The surface this binder covers is a mostly hydrophobic face built from helices, with a loop along one edge and acidic and hydroxyl-bearing residues scattered among the greasy ones. It belongs to a DUF86 domain-containing protein from Pseudomonadota, and the binder is a nanobody, a single antibody domain that reaches its target mainly through three loops, CDR1 to CDR3. Every structure, contact and outcome described here is computed; none has been tested at the bench.

Target sequence: MPPKGILRARAYVEHILAAAERIRLYTARLSEDEFRASSMTQDAVIRNLEVIGEACRNILRHHPDFAAAHPDIPWRSPYEMRNALAHAYFAVDLATTWQTIQTDLPAFAALVSALLPEPP

Starting nanobody sequence: QVQLVESGGGLVQPGGSLRLSCAASGFTSDNYFMGWFRQDPGKEREFVAALSVKRGVTAYADSVKGRFTISRDNAKNTLYLQMNNPKPEDTAVYYCARGDGGILLHLPEKYDYWGQGTQVTVSS

Predicted complex (target, then binder):
């Protein structure tokens, strides 16, 4: 049985993966122009980027040994990205957000999925 | 003393293929990403593809998905970009790069080391 700290850290990894999958599903049938035209979809994407960022921050704060065991994973980047998006009171950079969720986020999800045990 | 040296550029016909290589040396860990970028004169560098060295996770720009493949030979510490079905718009100087990682793999400012570039020209 893994230590309790590893189980709790893996729960945050599961939250990250779930939020990344929601973003994929919400945008799967959209063009960038359709994304830019839908404030509801934009809000849903930003909300899930917040979930990802907070989960990464919680791993860093509460499970620093787990984070240190996987130094190839950029645990600070999703939280720092989320803070930049949240602090842009006048405009979200929608082009950067779109490229991030289409290109970078799937790669990050693949990195962190390796931290969960394989299903039987 | 990190060094990145690209090779394999040249002239290619549309619909043909070309493989770029990037020999990497001076690295002491595998906790990094490597990537390919391209640039026309007077323009910003454009993301092409990236690969996590430790886990083999890849990312591609939409403009090259399904045509280009990034890969790495761990024994030779060499990064490749296989360019299948190139188009005239793929004409550019191609750069190999390395960064310590981050979620934003498509941004050139996240990469700390760069090669000198190799020219790829796709005939019209």

Residues are numbered sequentially along each chain, so the nanobody positions do not follow an antibody numbering scheme.

On the target, P71 and D72 lie in the loop at the edge. S77, P78 and M81 come from one helix, and a run from Q99 to L111 supplies the rest, including the hydrophobic A107, F108, A110 and L111 and the acidic D104. In the starting model, the nanobody's CDR1 places N31 against P71 and D72 and F33 against L111. From CDR2, K54 and R55 both form salt bridges with D72, while V57 sits among A107, A110 and L111. CDR3 covers the other side: I103 lies over S77, P78, M81 and F108, L104 touches T100, the backbone of L105 hydrogen-bonds to D104, and H106 meets Q99 and D104. The framework residue F47 adds a contact with T103. This design is the first baseline.

## Trial 1: I103W

The edit replaces I103, in the binder's CDR3, with tryptophan, and it is predicted to be beneficial. In the baseline, I103 rests on the target's S77, P78, M81 and F108, and its backbone hydrogen-bonds to S77. W103 keeps all of these contacts, including the backbone bond, and adds P74, T100 and L105. N31 loses its contact with P71, a small cost elsewhere. The likely reason for the gain is size: a large aromatic side chain covers more of this largely hydrophobic patch than isoleucine can. I103W is carried forward into the new baseline.

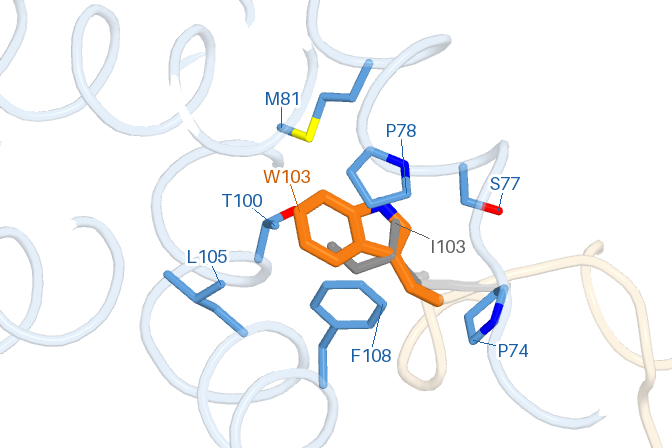
Close-up of I103W, with the old side chain in gray, the new one in orange and the target's P74, S77, P78, M81, T100, L105 and F108 in blue. Only one of the repeated predictions is pictured each time, with dashes for its possible hydrogen bonds; a bond that most other predictions lack is treated as absent in the text.

## Trial 2: H106G

Here H106, near the far end of the CDR3 contacts, becomes glycine. The edit is predicted to be strongly deleterious. In the baseline, H106 leans on the target's Q99 and hydrogen-bonds to D104 through both its side chain and its backbone. The model finds no dependable placement for G106, so its contacts cannot be compared one by one. What is certain is that glycine has no side chain with which to reach Q99 or D104, and that loss probably contributes. The baseline keeps H106.

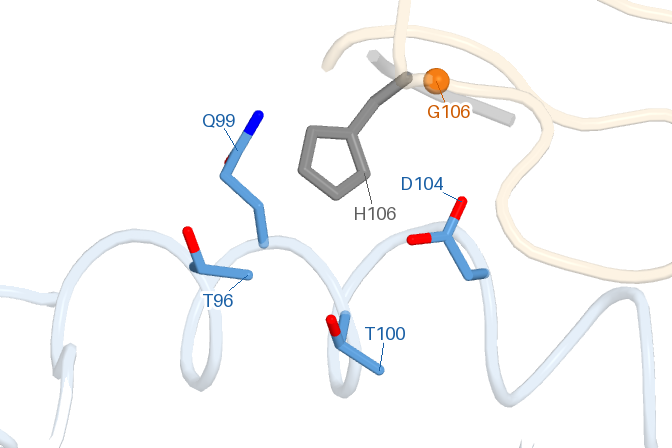
Close-up of H106G, with the variant laid onto the earlier design's pose, near the target's T96, Q99, T100 and D104.

## Trial 3: G102D

This edit puts aspartate at G102, the CDR3 residue just before W103. Predicted binding is much weaker. The glycine makes only slight contact with the target's P74 and S77, so there is little at this position to lose. The variant's pose is too uncertain to show what D102 would touch. One possible reason is the new negative charge, which gains no evident positive partner on the target here. The edit is dropped and G102 stays in the baseline.

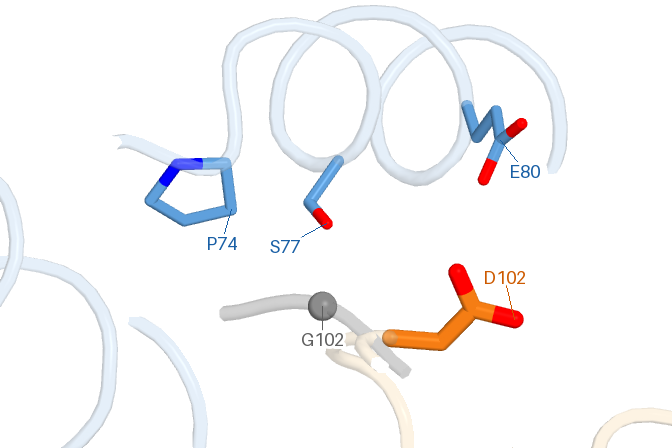
Close-up of G102D, with the target's P74, S77 and E80 drawn.

## Trial 4: G102Q

At the same position, glutamine takes the place of G102, and the edit is again predicted to be strongly deleterious. Glutamine is polar but uncharged, so charge cannot be the only obstacle at this site. The baseline glycine still just grazes P74 and S77 on the target, and no reliable pose emerges for Q102. Its longer side chain may be hard to fit beside W103, though the contacts cannot confirm this. The baseline does not change.

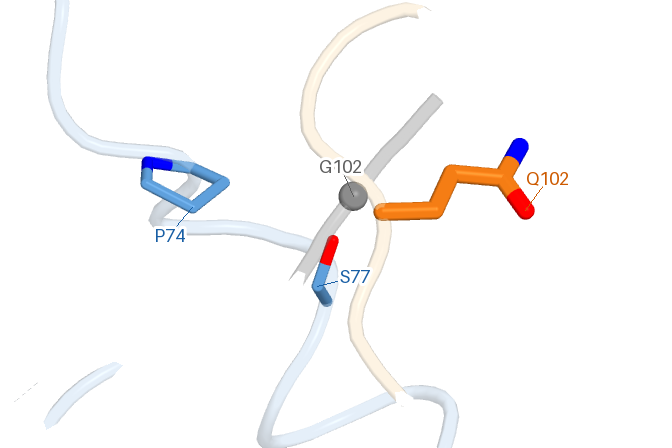
Close-up of G102Q, with the target's P74 and S77 drawn.

## Trial 5: G102M

Methionine now replaces G102, bringing a long, hydrophobic side chain. Predicted binding is weaker, though the drop is less severe than with aspartate or glutamine. This time the pose can be read. M102 moves away from the glycine's light contacts with P74 and S77 and lies against the target's L111. L104 gains a backbone hydrogen bond to D104, but W103 loses its own backbone bond to S77. A plausible reading is that the bulky side chain disturbs its neighbor W103, and that the new hydrophobic contact does not make up for it. The edit is not kept.

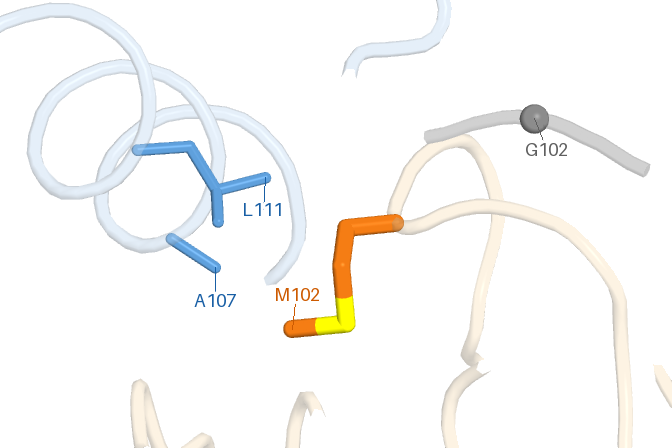
Close-up of G102M, with the old binder laid onto the new pose, near the target's A107 and L111.

## Trial 6: G102N

The edit at G102 is now asparagine, and it is predicted to be strongly beneficial. Where the glycine only brushes P74 and S77, N102 forms a hydrogen bond to the target's S77. N31, in CDR1, also regains its contact with P71. Asparagine is shorter than glutamine and, unlike aspartate, carries no charge; that combination of small size and neutral polarity probably suits a site next to a serine. The baseline now carries both W103 and N102.

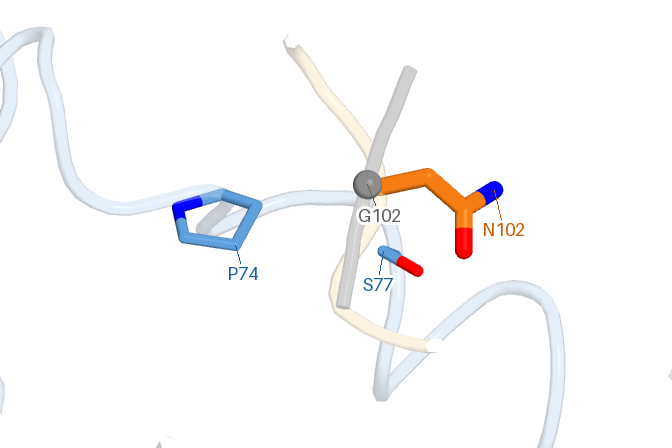
Close-up of G102N, with the target's P74 and S77 drawn.

## Trial 7: D112N

D112 sits at the end of CDR3, where the loop returns to the framework, and the edit turns it into asparagine. Predicted binding is much weaker. In the baseline, D112 has no lasting contact with the target, and the variant yields no trustworthy pose, so the interface contacts do not explain the result. The edit removes a negative charge while barely changing size, which suggests that the charge matters within the nanobody itself, perhaps for holding CDR3 in shape. D112 remains.

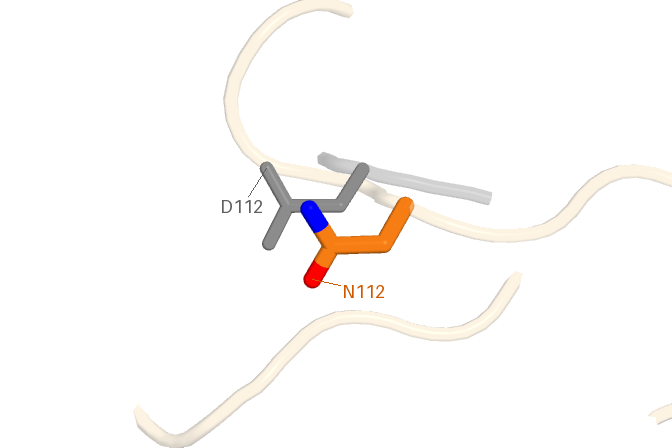
Close-up of D112N, where no target residue is close enough to be drawn.

## Trial 8: L104N

This edit exchanges L104, in the middle of the CDR3 contacts, for asparagine. It is predicted to be neutral. L104 rests on the target's T100, whereas N104 hydrogen-bonds to both T100 and D104, and W103 picks up a contact with P74. Against these gains, K54 loses its salt bridge with D72 and N102 loses its hydrogen bond to S77. The gains and losses may roughly cancel, which would fit a spot bordered by polar target residues that accepts either kind of side chain. With no predicted advantage, the edit is not adopted.

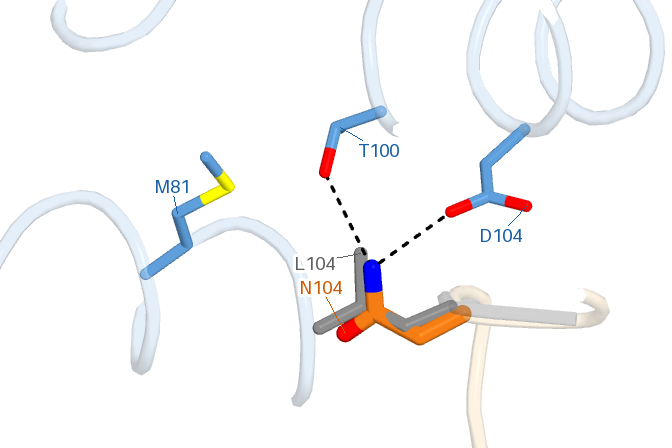
Close-up of L104N, with the target's M81, T100 and D104 drawn.

## Trial 9: R55F

In CDR2, R55 becomes phenylalanine, an edit predicted to be strongly deleterious. The baseline arginine does several jobs at once: it forms a salt bridge with the target's D72, hydrogen-bonds to H70 and lies against L111. F55 has no reliable modelled position. Phenylalanine could in principle suit L111, but it has no positive charge to pair with D72, and this is the likeliest reason for the fall. R55 stays in the baseline.

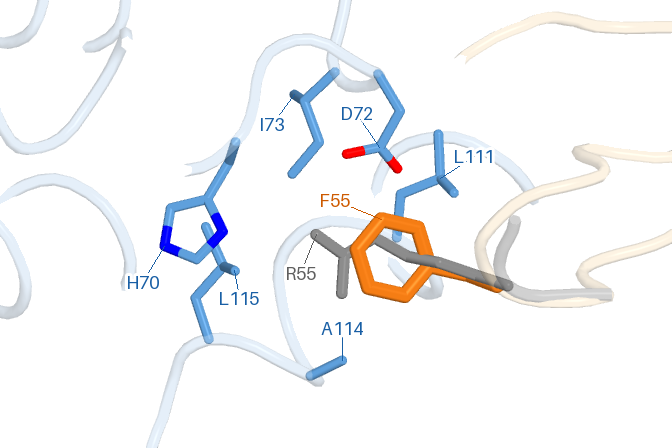
Close-up of R55F, with the variant laid onto the earlier design's pose, near the target's H70, D72, I73, L111, A114 and L115.

## Trial 10: T58I

The edit changes T58, at the edge of the CDR2 contacts, to isoleucine, and predicted binding becomes much weaker. T58 makes no more than a glancing contact with the target's A107, and the model cannot place I58 with any confidence. So large a fall is not explained by the contacts. Isoleucine is bulkier than threonine and lacks its hydroxyl group, but this trial alone cannot say which difference matters. The baseline stands.

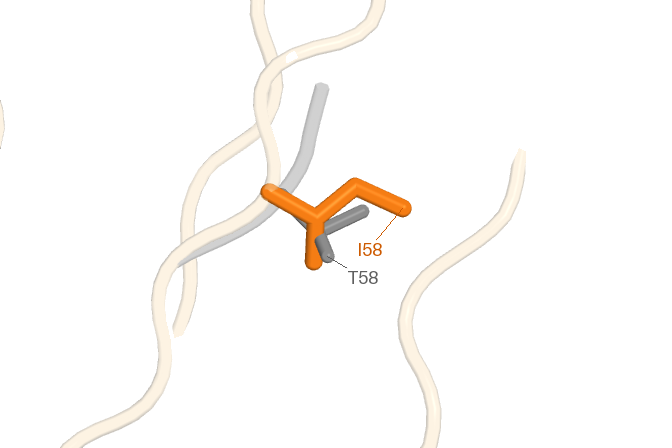
Close-up of T58I, with the variant laid onto the earlier design's pose; no target residue is close enough to be drawn.

## Trial 11: W103K

Lysine replaces W103, the tryptophan introduced in the first trial. The edit is predicted to be strongly deleterious. In the current baseline, W103 touches the target's I52, S77, P78, M81, T100, L105 and F108, and its backbone hydrogen-bonds to S77. No dependable pose is found for K103. Lysine lacks the broad aromatic surface and would bring a positive charge to a mainly hydrophobic patch, a mismatch that probably accounts for much of the loss. W103 is retained.

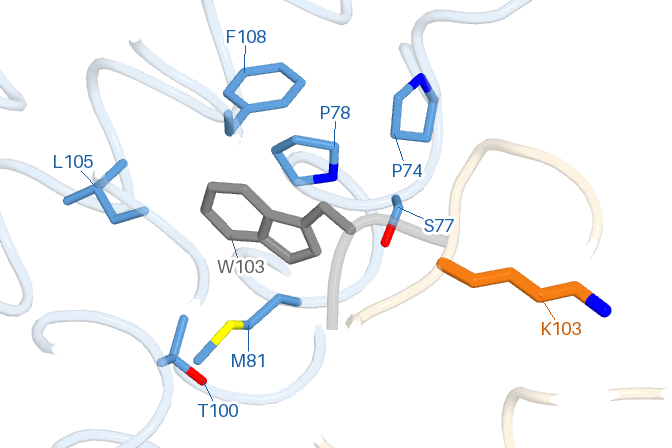
Close-up of W103K, with the variant laid onto the earlier design's pose, near the target's P74, S77, P78, M81, T100, L105 and F108.

## Trial 12: V57I

V57, in CDR2, is changed to isoleucine, a gain of a single carbon. Even so, predicted binding is much weaker. V57 nestles against the target's A107, A110 and L111, and the variant's pose is too uncertain to show how I57 would sit. Both side chains are hydrophobic, so polarity is not the issue; the extra size may simply be more than this close-fitting spot allows. The edit is set aside.

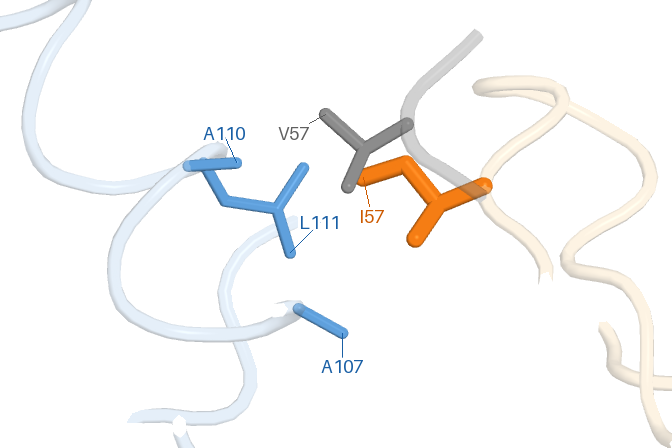
Close-up of V57I, with the target's A107, A110 and L111 drawn.

## Trial 13: T58V

Position 58 is edited again, this time from threonine to valine, and the result is predicted to be strongly deleterious. Valine is close to threonine in size and shape, so added bulk is a poor explanation here. What valine lacks, like the isoleucine tried before it, is the hydroxyl group, and that shared loss is the simpler inference for both. The hydroxyl's role is not visible at the interface, because T58 only skims A107 and V58 has no reliable pose. T58 stays.

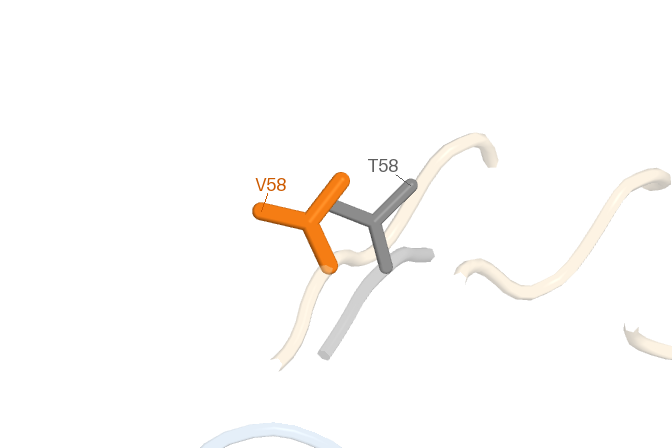
Close-up of T58V, where no target residue is close enough to be drawn.

## Trial 14: N102L

The edit swaps N102, now part of the baseline, for leucine. Predicted binding is much weaker. N102 hydrogen-bonds to the target's S77, and leucine's side chain cannot form such a bond. L102 cannot be placed with confidence, so any replacement contacts remain unknown. Together with the earlier methionine result, this suggests that a sizeable hydrophobic side chain is a poor match for position 102. N102 is kept.

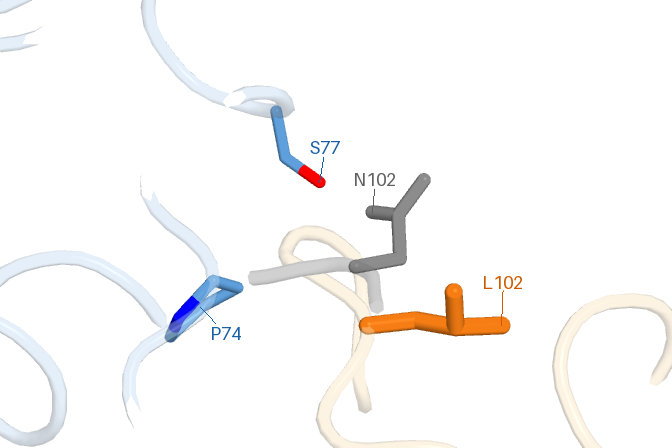
Close-up of N102L, with the target's P74 and S77 drawn.

## Trial 15: H106K

H106 is replaced by lysine, and the edit is predicted to be strongly deleterious. The baseline histidine contacts Q99 and D104 on the target, with hydrogen bonds to D104 from both side chain and backbone. A positively charged lysine might be expected to suit the acidic D104, yet the model gives K106 no trustworthy position. Charge attraction alone is evidently not enough here; the histidine's compact, polar ring may fit better than a long, flexible chain. The baseline holds.

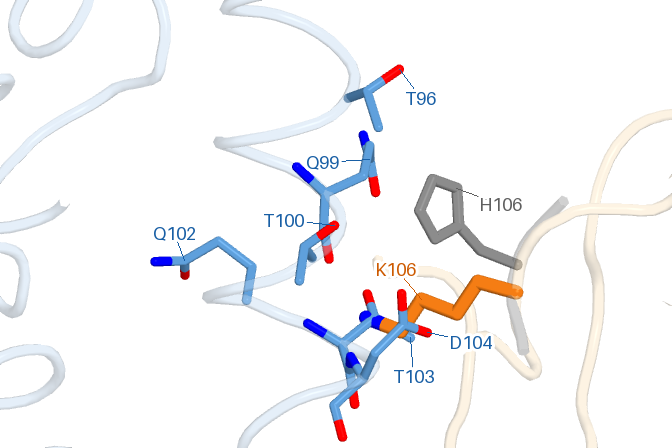
Close-up of H106K, with the variant laid onto the earlier design's pose, near the target's T96, Q99, T100, Q102, T103 and D104.

## Trial 16: L107N

L107, the next residue along CDR3, becomes asparagine, an edit predicted to be neutral. L107 scarcely meets the target's T96, and N107 has no lasting contact at all. Elsewhere, L104 gains a contact with D104 while N102 loses its hydrogen bond to S77. The small stake of L107 in the interface is probably why changing its polarity matters so little. The edit is not carried forward.

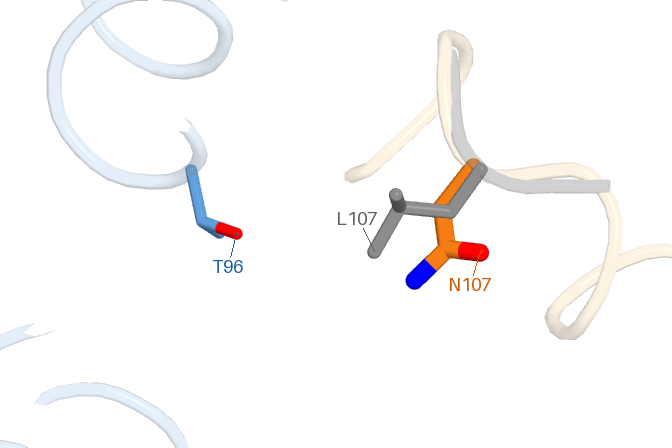
Close-up of L107N, with the target's T96 drawn.

## Trial 17: L107F

Phenylalanine now takes the place of L107, and predicted binding is weaker. F107 makes a fuller contact with T96 than leucine does, and L104 again gains D104 while N102 again loses its bond to S77. Those two side effects also accompany the neutral asparagine edit, so they do not explain the difference. The larger aromatic side chain may be awkward at this margin, even though it touches more of the target. L107 remains in the baseline.

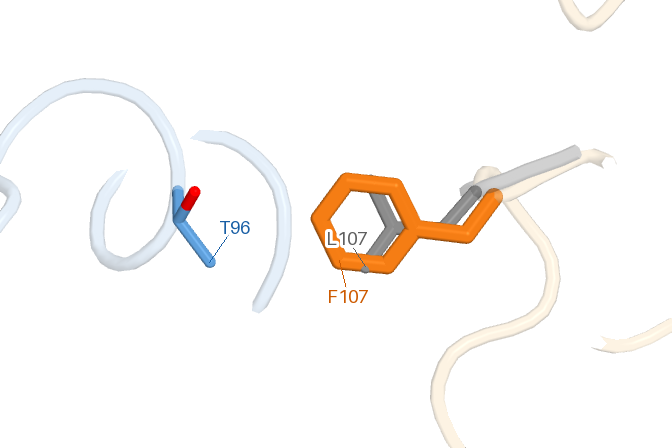
Close-up of L107F, with the target's T96 drawn.

## Trial 18: G99L

G99, at the start of CDR3, is changed to leucine, and the edit is predicted to be beneficial. Neither G99 nor L99 has a lasting contact with the target. The modelled interface even loses two interactions, the salt bridge between K54 and D72 and the hydrogen bond between N102 and S77. The contacts therefore do not explain the gain. Leucine is larger and less flexible than glycine, so it may steady the base of the loop, but that is only a guess. L99 joins the baseline.

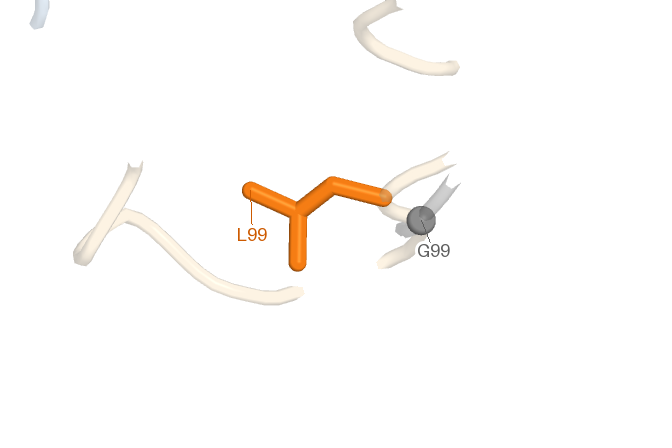
Close-up of G99L, where no target residue is close enough to be drawn.

## The final design

The best design of the series carries three edits relative to the start: G99L, G102N and I103W. Its binding is predicted to be much stronger than that of the starting nanobody, and its interface is modelled with confidence.

Final nanobody sequence: QVQLVESGGGLVQPGGSLRLSCAASGFTSDNYFMGWFRQDPGKEREFVAALSVKRGVTAYADSVKGRFTISRDNAKNTLYLQMNNPKPEDTAVYYCARLDGNWLLHLPEKYDYWGQGTQVTVSS

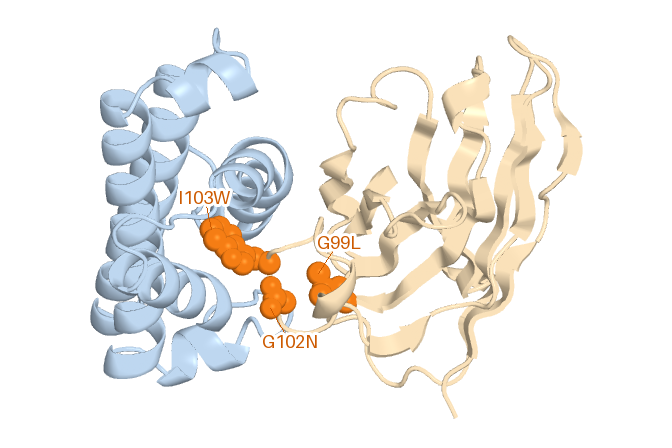
The whole final complex, with the target in pale blue, the binder in pale orange and the side chains that differ from the start shown as orange spheres.

## What this target wants from a binder

The predictions favor a large aromatic side chain at position 103, where tryptophan spreads over S77, P78, M81 and F108 and their neighbors; isoleucine serves less well and lysine very poorly. Next to it, position 102 favors asparagine. Aspartate, glutamine, methionine and leucine all fare worse there than the residue they replace, which argues for something small, polar and uncharged. The hydrogen bond to S77 is an incomplete explanation, since it disappears in the final model without a predicted penalty.

At the acidic points, the predictions favor keeping R55 opposite D72 and H106 opposite D104. Phenylalanine at 55 gives up the charge, while glycine and lysine both fail at 106, so a positive charge by itself is no substitute for histidine. V57 appears to fill its place beside A107, A110 and L111 closely, and even one added carbon is predicted to hurt. Position 104 tolerates either leucine or asparagine, and position 107 tolerates asparagine but not the larger phenylalanine.

Some positions matter without an interface explanation. T58 and D112 are best left alone, as their close relatives are predicted to be much worse, and leucine at 99 helps for reasons the contacts do not reveal. N31, F33, F47, K54 and L105 also contribute contacts, but no edit tests them directly. For this target, then, the predictions favor broad aromatic cover over the hydrophobic patch, well-matched polar partners at its acidic edges, and caution with bulk or charge in the tight places between.